# Shaping a minibinder against tRNA pseudouridine synthase A

A phenylalanine on a surface loop is the landmark of this site on tRNA pseudouridine synthase A from Gammaproteobacteria, and two helices of an 83-residue minibinder close around its ring. Every gain, loss or lack of change described here is a computational estimate, and the structures too are computed rather than measured.

Target sequence: MRWAACIEYDGSAYSGWQSQPHAPSVQDSLEAALSKVADEPIRTVCSGRTDSGVHAQGQIVHFDTGAERRDRSWLLGSNRWLADDIAPQWFVPVPETFHARFNAIARDYRYWIIDRDAPSALWRNRVWHAHKRLDDYAMQAAAQTLVGRHDFSAFRAAGCQAKSPVRQVHHVTVTRLGDWVRIDVRANAFLHHMVRNIAGTLAVVGRGEAAPAWVGELLDGRDRRRAGMTAPAAGLSLRRVHYPEDIQLPEPPLDDAGW

Starting binder: MSEFKSIFSGLSDSELEELYAALMKIHKMLLKMLIELMGDDDDDDSSDGKAGGLTAEEVKELFFLVYKMFKVYREVKAAREAQ

A model of the two together, with the target as the first chain:
């Protein structure tokens, strides 16, 4: 039987989603807990890997098991075995033909910046503290040049192993909420460090160090070295994964009060 | 999609199970091709490589088409079991 699950996690203590030798991973912790519930080895496939220190509100996985368990047994049982920083939110049975990665058509990421003088103690692992007030109107104007189908070579990490740098960005928004600046990005898929590189580059515009048109020049130039520095992982969360309408998965439990 | 439902509804039970087995073989082949073209990393619908003469985009289109055919198969099976 194949199951899909929605996984929430604080990535601060983890060296990313992906299992690695000699480093803690979200995948290893989740698989260990699921294996306890199933009383057999469980392997997971995620919709998209997240880097070291990156969070998720709604990571989607699938796994196969011969164990007969109800969704509530997976939910309560897995949460019992997991540390407080990883929490499955729901489990649903899916057809054996469902694939968490290849059936996905888009992903939403959210990046948080706080730009007051003082850092945030309560949110220290969930925001990037920018030391200068950002011009969010200039950042929003710059962000619009990223919408559409482009070669995003200027925004990928040097070690990025993607076979093509072309992505479809559906929308980017920059929203001011008091001392907070929120960047929302939806795309078909993302390159390694792509959203963090976008956030860092938009912050250069936000500091008044480049005009909004500079982002278009970066896209055309395809040179990562000319773009802004990679923003910290702490500000980034995988918010949601989108599937075709005929694949009906529950929504992740998102706080729609502004977050 | 109505054309798949019409065709599948007209099959015998044994013909319908043969169709399922064939779709499953195609599905597994398409998954292997996607892994080859895109690797273990995040999805890349713009890969410039090919597998079996097909681009990643073409393989994904076939993958989604076959997925829809599985949905029609399950609907026909459910309708027969409701009798």
């Amino acid at each position: 039987m194949r199951w899909a699950a929605c996984i929430e996690y604080d990535g601060s203590a983890y060296s990313g989603w992906q299992s690695q030798p000699h480093a803690p991973s979200v995948q290893d912790s989740l698989e260990a807990a699921l294996s306890k519930v199933a009383d057999e080895p469980i392997r997971t496939v995620c919709s998209g890997r997240t880097d070291s220190g990156v969070h998720a509100q709604g990571q989607i996985v699938h796994f196969d098991t011969g164990a007969e368990r109800r969704d509530r047994s997976w939910l309560l049982g897995s949460n019992r075995w997991l540390a407080d920083d990883i929490a499955p939110q729901w489990f649903v049975p899916v057809p054996e033909t469902f694939h968490a990665r290849f059936n996905a058509i888009a992903r939403d990421y959210r990046y948080w910046i706080i730009d007051r003088d003082a850092p945030s103690a309560l949110w220290r692992n969930r925001v990037w503290h920018a030391h200068k007030r950002l011009d969010d109107y200039a950042m929003q104007a710059a962000a619009q040049t990223l919408v559409g189908r482009h070669d995003f070579s200027a925004f990928r990490a040097a070690g990025c192993q993607a076979k093509s740098p072309v992505r479809q960005v559906h929308h980017v928004t920059v929203t001011r909420l008091g001392d907070w600046v929120r960047i929302d990005v939806r795309a078909n898929a993302f390159l390694h460090h792509m959203v963090r590189n976008i956030a860092g580059t938009l912050a250069v515009v936000g500091r008044g160090e480049a005009a909004p048109a500079w982002v278009g020049e970066l896209l055309d130039g395809r040179d990562r070295r000319r773009a802004g520095m990679t923003a910290p992982a702490a500000g980034l969360s995988l918010r949601r994964v989108h599937y075709p309408e005929d694949i009906q998965l529950p929504e992740p439990p998102l706080d729609d009060a502004g977050w | 999609m109505s054309e798949f439902k019409s065709i599948f509804s007209g099959l015998s039970d044994s013909e319908l199970e043969e169709l399922y087995a064939a779709l499953m073989k195609i599905h597994k082949m398409l998954l292997k091709m996607l892994i080859e073209l895109m690797g273990d990393d995040d999805d890349d619908d713009s890969s410039d490589g090919k597998a079996g003469g097909l681009t990643a985009e073409e393989v994904k289109e076939l993958f989604f088409l076959v997925y829809k055919m599985f949905k029609v198969y399950r609907e026909v099976k459910a309708a027969r079991e409701a009798q």

That phenylalanine is the target's F102. At the start, the binder surrounds it with L31, L34, I35 and M38 from helix 2 and F63 from helix 3. Farther along helix 3, F64, Y67 and F70 lie across a target surface that includes T97, F98, P244 and I247. Between the two helices, an aspartate-rich binder loop faces the target's basic R49, R101, R107, K163 and R167.

Each variant is built on the best design so far, called the baseline, and compared with it. All substitutions are in the binder.

## S46D+G49E+F64Y

S46D+G49E+F64Y is a better predicted binder than the starting design. In the binder's loop, S46 only grazes target S164, whereas D46 forms a salt bridge with target R149 and a hydrogen bond to N188. Position 49, which has no consistent partner as glycine, pairs with target K163 as glutamate.

On helix 3, F64 rests against the target's N103, I105 and P244. The tyrosine keeps P244, trades the others for D246 and I247, and hydrogen-bonds to both the side chain and the backbone of D246. A hydroxyl-tipped ring seems well suited to this partly polar patch, though the three substitutions arrive together and none can take the credit alone. All three enter the baseline.

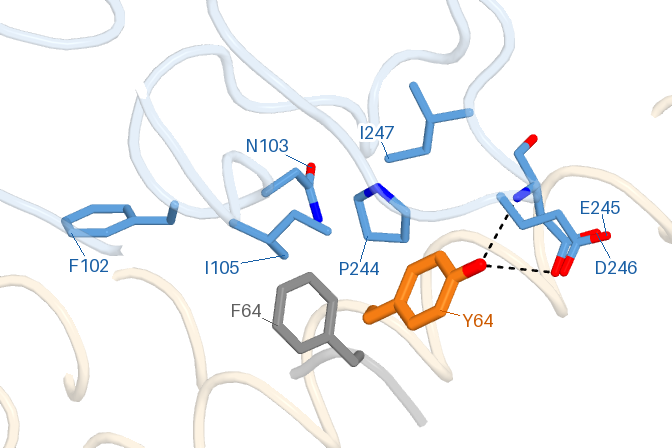
F64Y beside target N103, I105, P244, D246 and I247, with the old side chain in gray, the new one in orange and target residues in blue. Each close-up shows one of several predicted models, with close polar atoms joined by dashes; a bond that most other predictions lack is treated as absent in the text.

## F63W

F63W gives a far poorer predicted binder. The phenylalanine on helix 3 sits against the target's H99, F102 and N103. Tryptophan still meets H99 and F102 and even hydrogen-bonds to N103, but two turns along the helix, binder F70 loses its contact with target P95 and E96. The larger ring probably shifts how the helix is seated, at a cost that the new hydrogen bond does not repay. F63 stays.

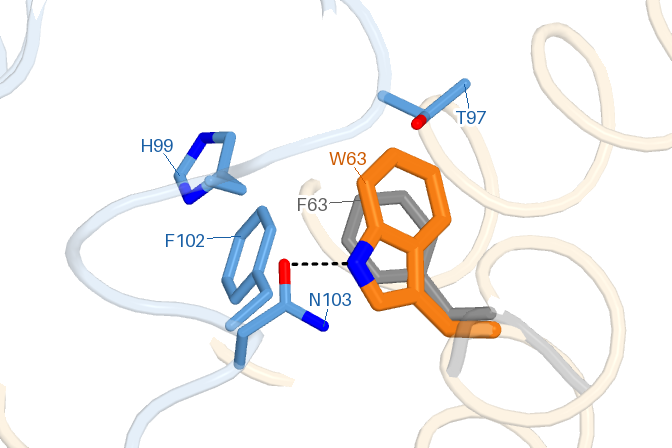
F63W with target T97, H99, F102 and N103.

## D40E

With D40E, predicted binding is essentially unchanged. This loop residue hydrogen-bonds to target R49 through its own backbone, both before and after, so an extra methylene in the side chain presumably has little to alter. The baseline keeps D40.

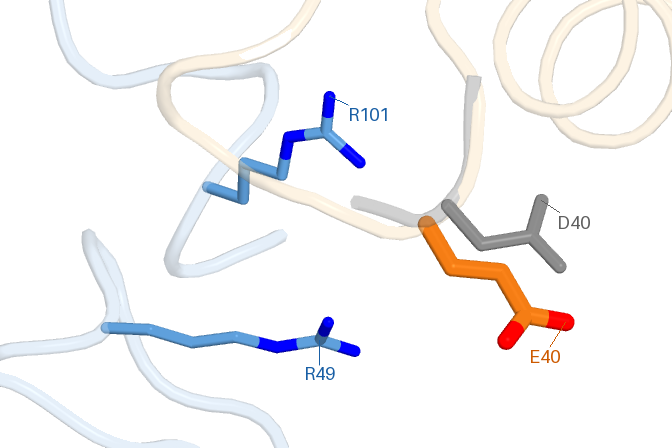
D40E near target R49 and R101.

## H27L+D41W+R74L

The variant H27L+D41W+R74L is a much poorer predicted binder. On helix 2, leucine at 27 touches target T97 as histidine does. On helix 3, L74 settles against target P95, which the arginine only brushes.

The contacts change most in the loop. D41 gives up its salt bridge with target R49, and the tryptophan spreads over C46, G48, R49 and R101. The backbone of binder D40 switches from target R49 to R101, and that of binder L37 releases target K163. Trading charge for bulk in such a basic region is a plausible cause, but it cannot be separated from the two leucines. None of the three is kept.

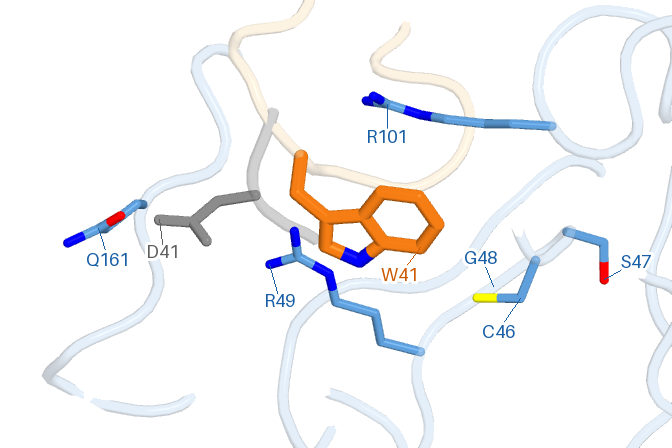
D41W among target C46, G48, R49 and R101.

## Y67I

Y67I makes the design a far poorer predicted binder. In the baseline, this helix 3 tyrosine spans two target loops, touching P95, T97 and F98 on one and I247 on the other. The variant cannot be placed reliably on the target, so there are no new contacts to interpret. A short, branched side chain may simply be unable to cover the same ground. The tyrosine remains.

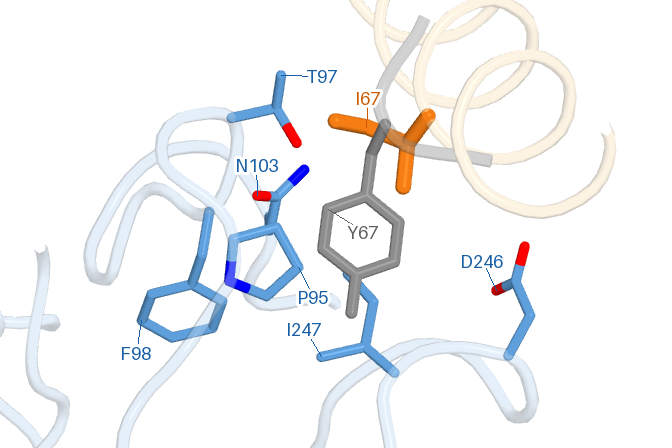
Y67I with target P95, T97, F98 and I247.

## Y67H

Y67H is also a much poorer predicted binder than the baseline. Histidine keeps target I247 but loses P95, T97 and F98. Its neighbours are affected too: binder Y64 loses target I247 and the hydrogen bond to the D246 backbone, and binder K60 no longer bonds to the backbone of target A104. Binder K71 does gain contact with D246.

Aromatic character alone appears insufficient. Both replacements suggest that this position needs the reach and broad face of tyrosine, which the baseline retains.

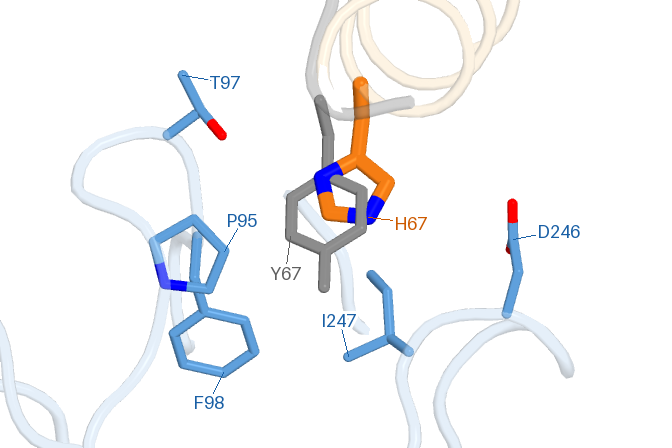
Y67H with target P95, T97, F98, D246 and I247.

## L31Y+D46R+F63Y

Together, L31Y+D46R+F63Y yield a poorer predicted binder. Y31 keeps the leucine's contact with target F102 and adds H99, while Y63 meets the same target residues as phenylalanine. In the loop, R46 loses the aspartate's bonds to target R149 and N188 and lies against K163 instead. The backbones of binder E36 and L37 both let go of that lysine.

A positive charge among the target's basic residues could be unfavorable, as could extra hydroxyls around F102, and this variant does not distinguish between them. The baseline is unchanged.

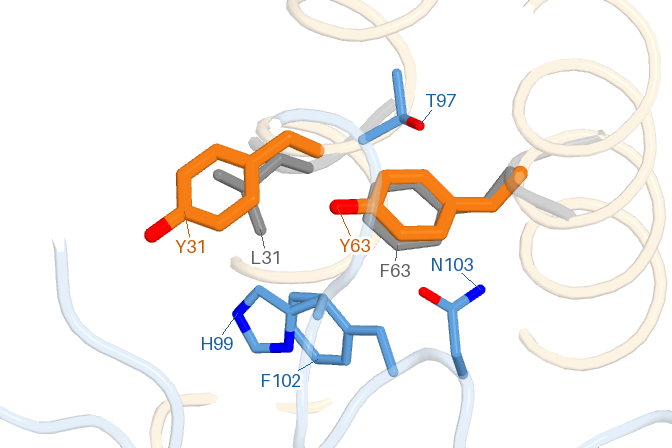
F63Y and L31Y around target T97, H99, F102 and N103.

## L37F+D46E+K68T

L37F+D46E+K68T comes out as a far poorer predicted binder. F37, on helix 2, preserves the backbone hydrogen bond to target K163, and E46 preserves the links to target R149 and N188. On helix 3, the short T68 hardly reaches target D246, against which the lysine rests, and binder Y64 loses its bond to the D246 backbone.

The acidic loop actually gains contacts, including a salt bridge from binder D45 to target R101. A looser hold around D246 may contribute, but the contacts do not account for so large a drop. These substitutions are discarded.

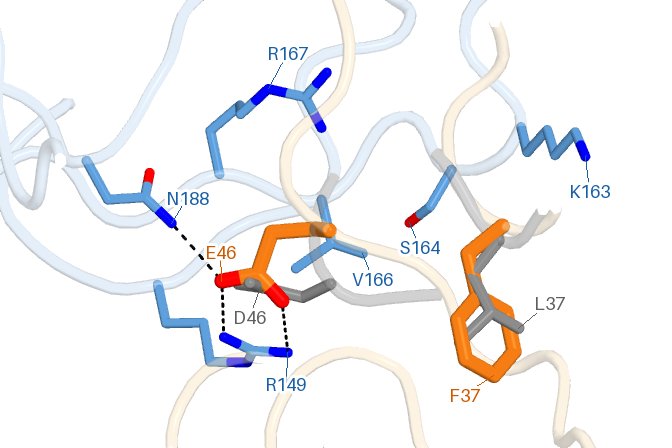
D46E and L37F with target R149, K163, S164 and N188.

## E49G

E49G, which restores the starting glycine, is neither a better nor a poorer predicted binder. The salt bridge to target K163 disappears, along with the backbone hydrogen bonds made by binder L37 and D40. Meanwhile binder D45 pairs with target R101 and R107, and binder D44 touches target A162. A loop with so many carboxylates seems able to exchange one set of partners for another. E49 stays in the baseline.

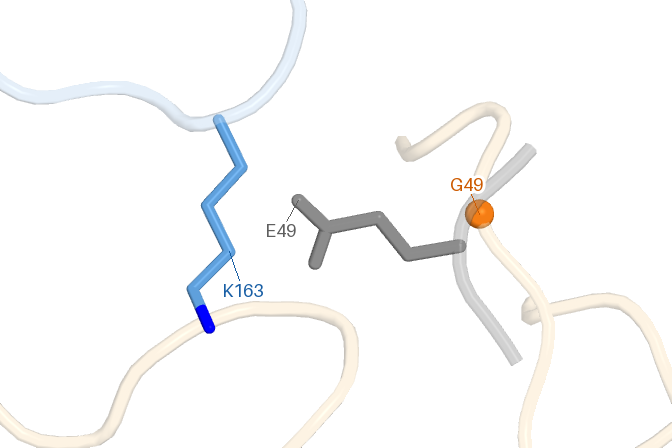
E49G beside target K163.

## H27I+K68R+F70S

The combination H27I+K68R+F70S is a poorer predicted binder. Isoleucine at 27 loses the histidine's contact with target T97, although binder M24 now touches that threonine. R68 rests on target D246 as lysine does. On the same helix, F70 covers target P95, E96 and T97, whereas serine reaches only T97, to which it hydrogen-bonds. Binder M38 also loses its backbone bond to target R101.

Thinner coverage of the target's P95 to T97 stretch is a reasonable explanation, with either position 27 or 70 potentially responsible. The variant is set aside.

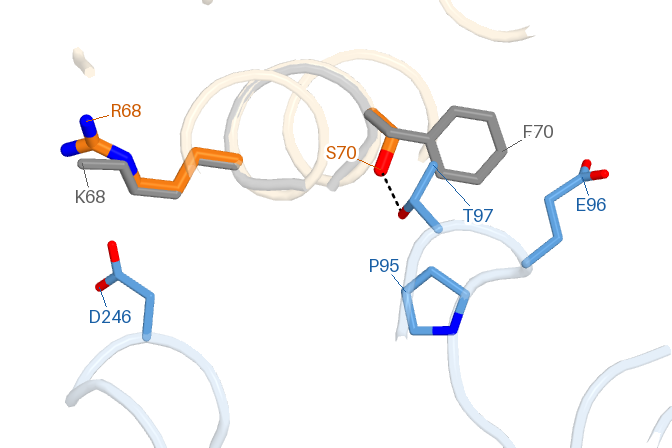
F70S and K68R with target P95, E96, T97 and D246.

## D46A

D46A leaves the design a comparable predicted binder. Alanine gives up the salt bridge to target R149 and the hydrogen bond to N188, and merely skims S164. Those polar bonds may be worth little more than the interactions with water that they replace.

Since D46 and E49 can each be removed without clear cost, F64Y becomes the likeliest source of the first variant's gain. It is not tested alone, however, and the two acids might cover for each other. The baseline retains D46.

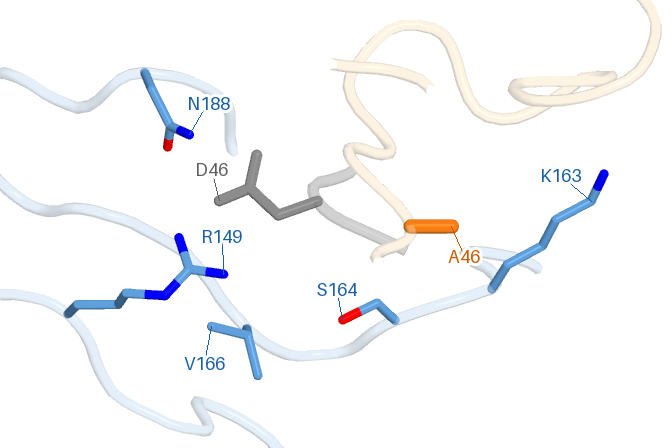
D46A with target R149, S164, V166 and N188.

## D43E

D43E makes no appreciable difference to predicted binding. The loop aspartate lies against target A162, while the longer glutamate reaches the backbone of target H192 and hydrogen-bonds there. Elsewhere, binder Y67 loses contact with target T97. With the charge conserved, this looks like an even trade, and D43 stays.

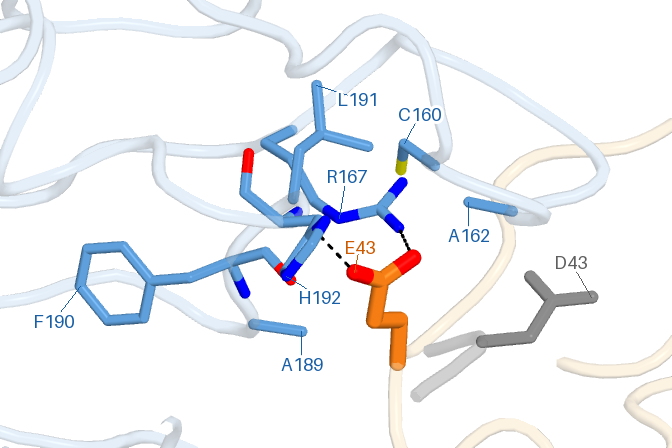
D43E near target A162, R167 and H192.

## D44G

D44G produces a better predicted binder. Neither residue does much directly: aspartate makes only glancing contact with target R167, and glycine with R167 and A189. The gain in contacts is at binder D42, which forms a salt bridge with target R167 and a hydrogen bond to the K163 backbone. Binder L37 and M38 lose their backbone bonds to target K163 and R101, respectively.

Glycine allows backbone angles that are difficult for other residues, so it may let the loop present a neighbouring carboxylate more effectively. G44 joins the baseline.

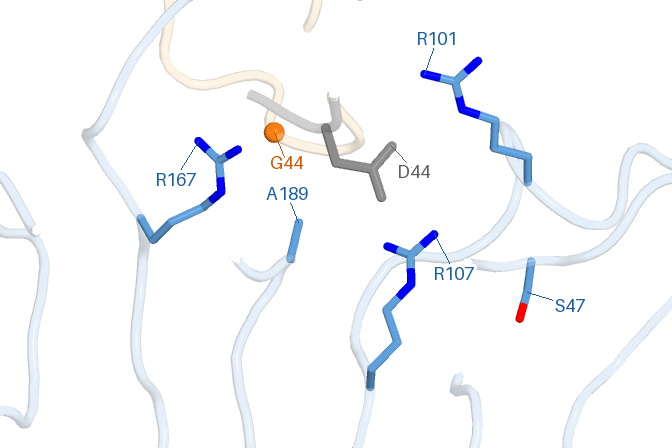
D44G with target R101, R107, R167 and A189.

## L31N+L34W+R74W

Against this new baseline, L31N+L34W+R74W is a far poorer predicted binder. Beforehand, both helix 2 leucines press on target F102, and R74 lies against target P95. Afterwards, no dependable arrangement of the complex emerges. Making one leucine polar and the other much larger could well spoil the pocket around F102, although a contribution from R74W cannot be excluded. None is carried forward.

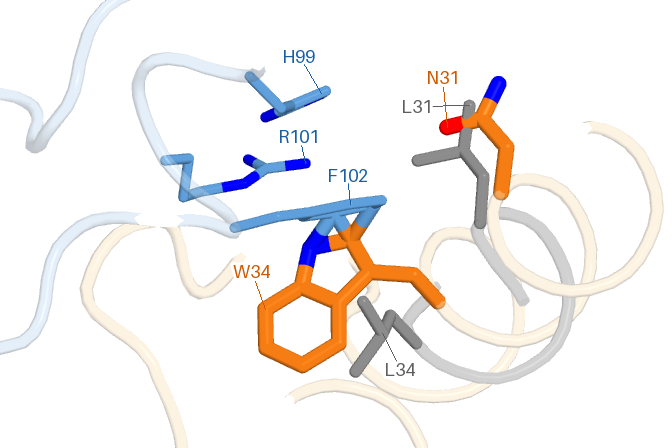
L34W and L31N with target H99, R101 and F102.

## The resulting design: D44G+S46D+G49E+F64Y

The best design overall carries D44G+S46D+G49E+F64Y. It is a far better predicted binder than the start, and its interface is modelled with confidence.

Final binder: MSEFKSIFSGLSDSELEELYAALMKIHKMLLKMLIELMGDDDDGDDSDEKAGGLTAEEVKELFYLVYKMFKVYREVKAAREAQ

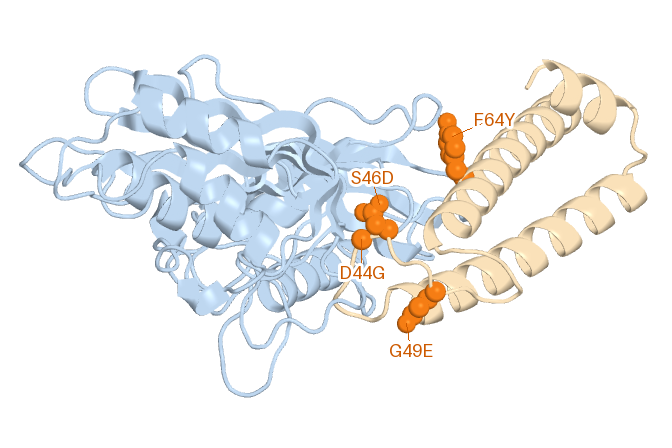
The whole final complex, with the target in pale blue, the binder in pale orange and the side chains that differ from the start as orange spheres.

## What this target wants from a binder

The predictions favor a snug hydrophobic pocket for target F102, built from the binder's aliphatic L31, L34, I35 and M38 and a phenylalanine at 63. Along helix 3, they favor aromatic side chains. Y67 spans the target's P95 to F98 stretch and I247, Y64 offers hydrogen bonding to target D246, and F70 covers target P95 to T97. The evidence is firmest for F63 and Y67, where single substitutions are very costly.

Opposite the target's basic patch, the favored design has an acidic loop with glycine at 44. Its D41, D42 and D43 pair with target R49, R167 and R101 or R107, respectively. Some details of this loop appear negotiable: before G44 is introduced, glutamate is tolerated at 40 or 43, and the charge at 46 or 49 can be removed singly.

The clearest things to avoid are tryptophan at 63 and the smaller isoleucine or histidine at 67. Combined variants argue more tentatively against polar or bulky replacements at 31 and 34, a small residue at 70, and a large aromatic or a positive charge in the acidic loop. A new hydrogen bond is no guarantee of better predicted binding here, particularly when helix 3 loses packing along the way.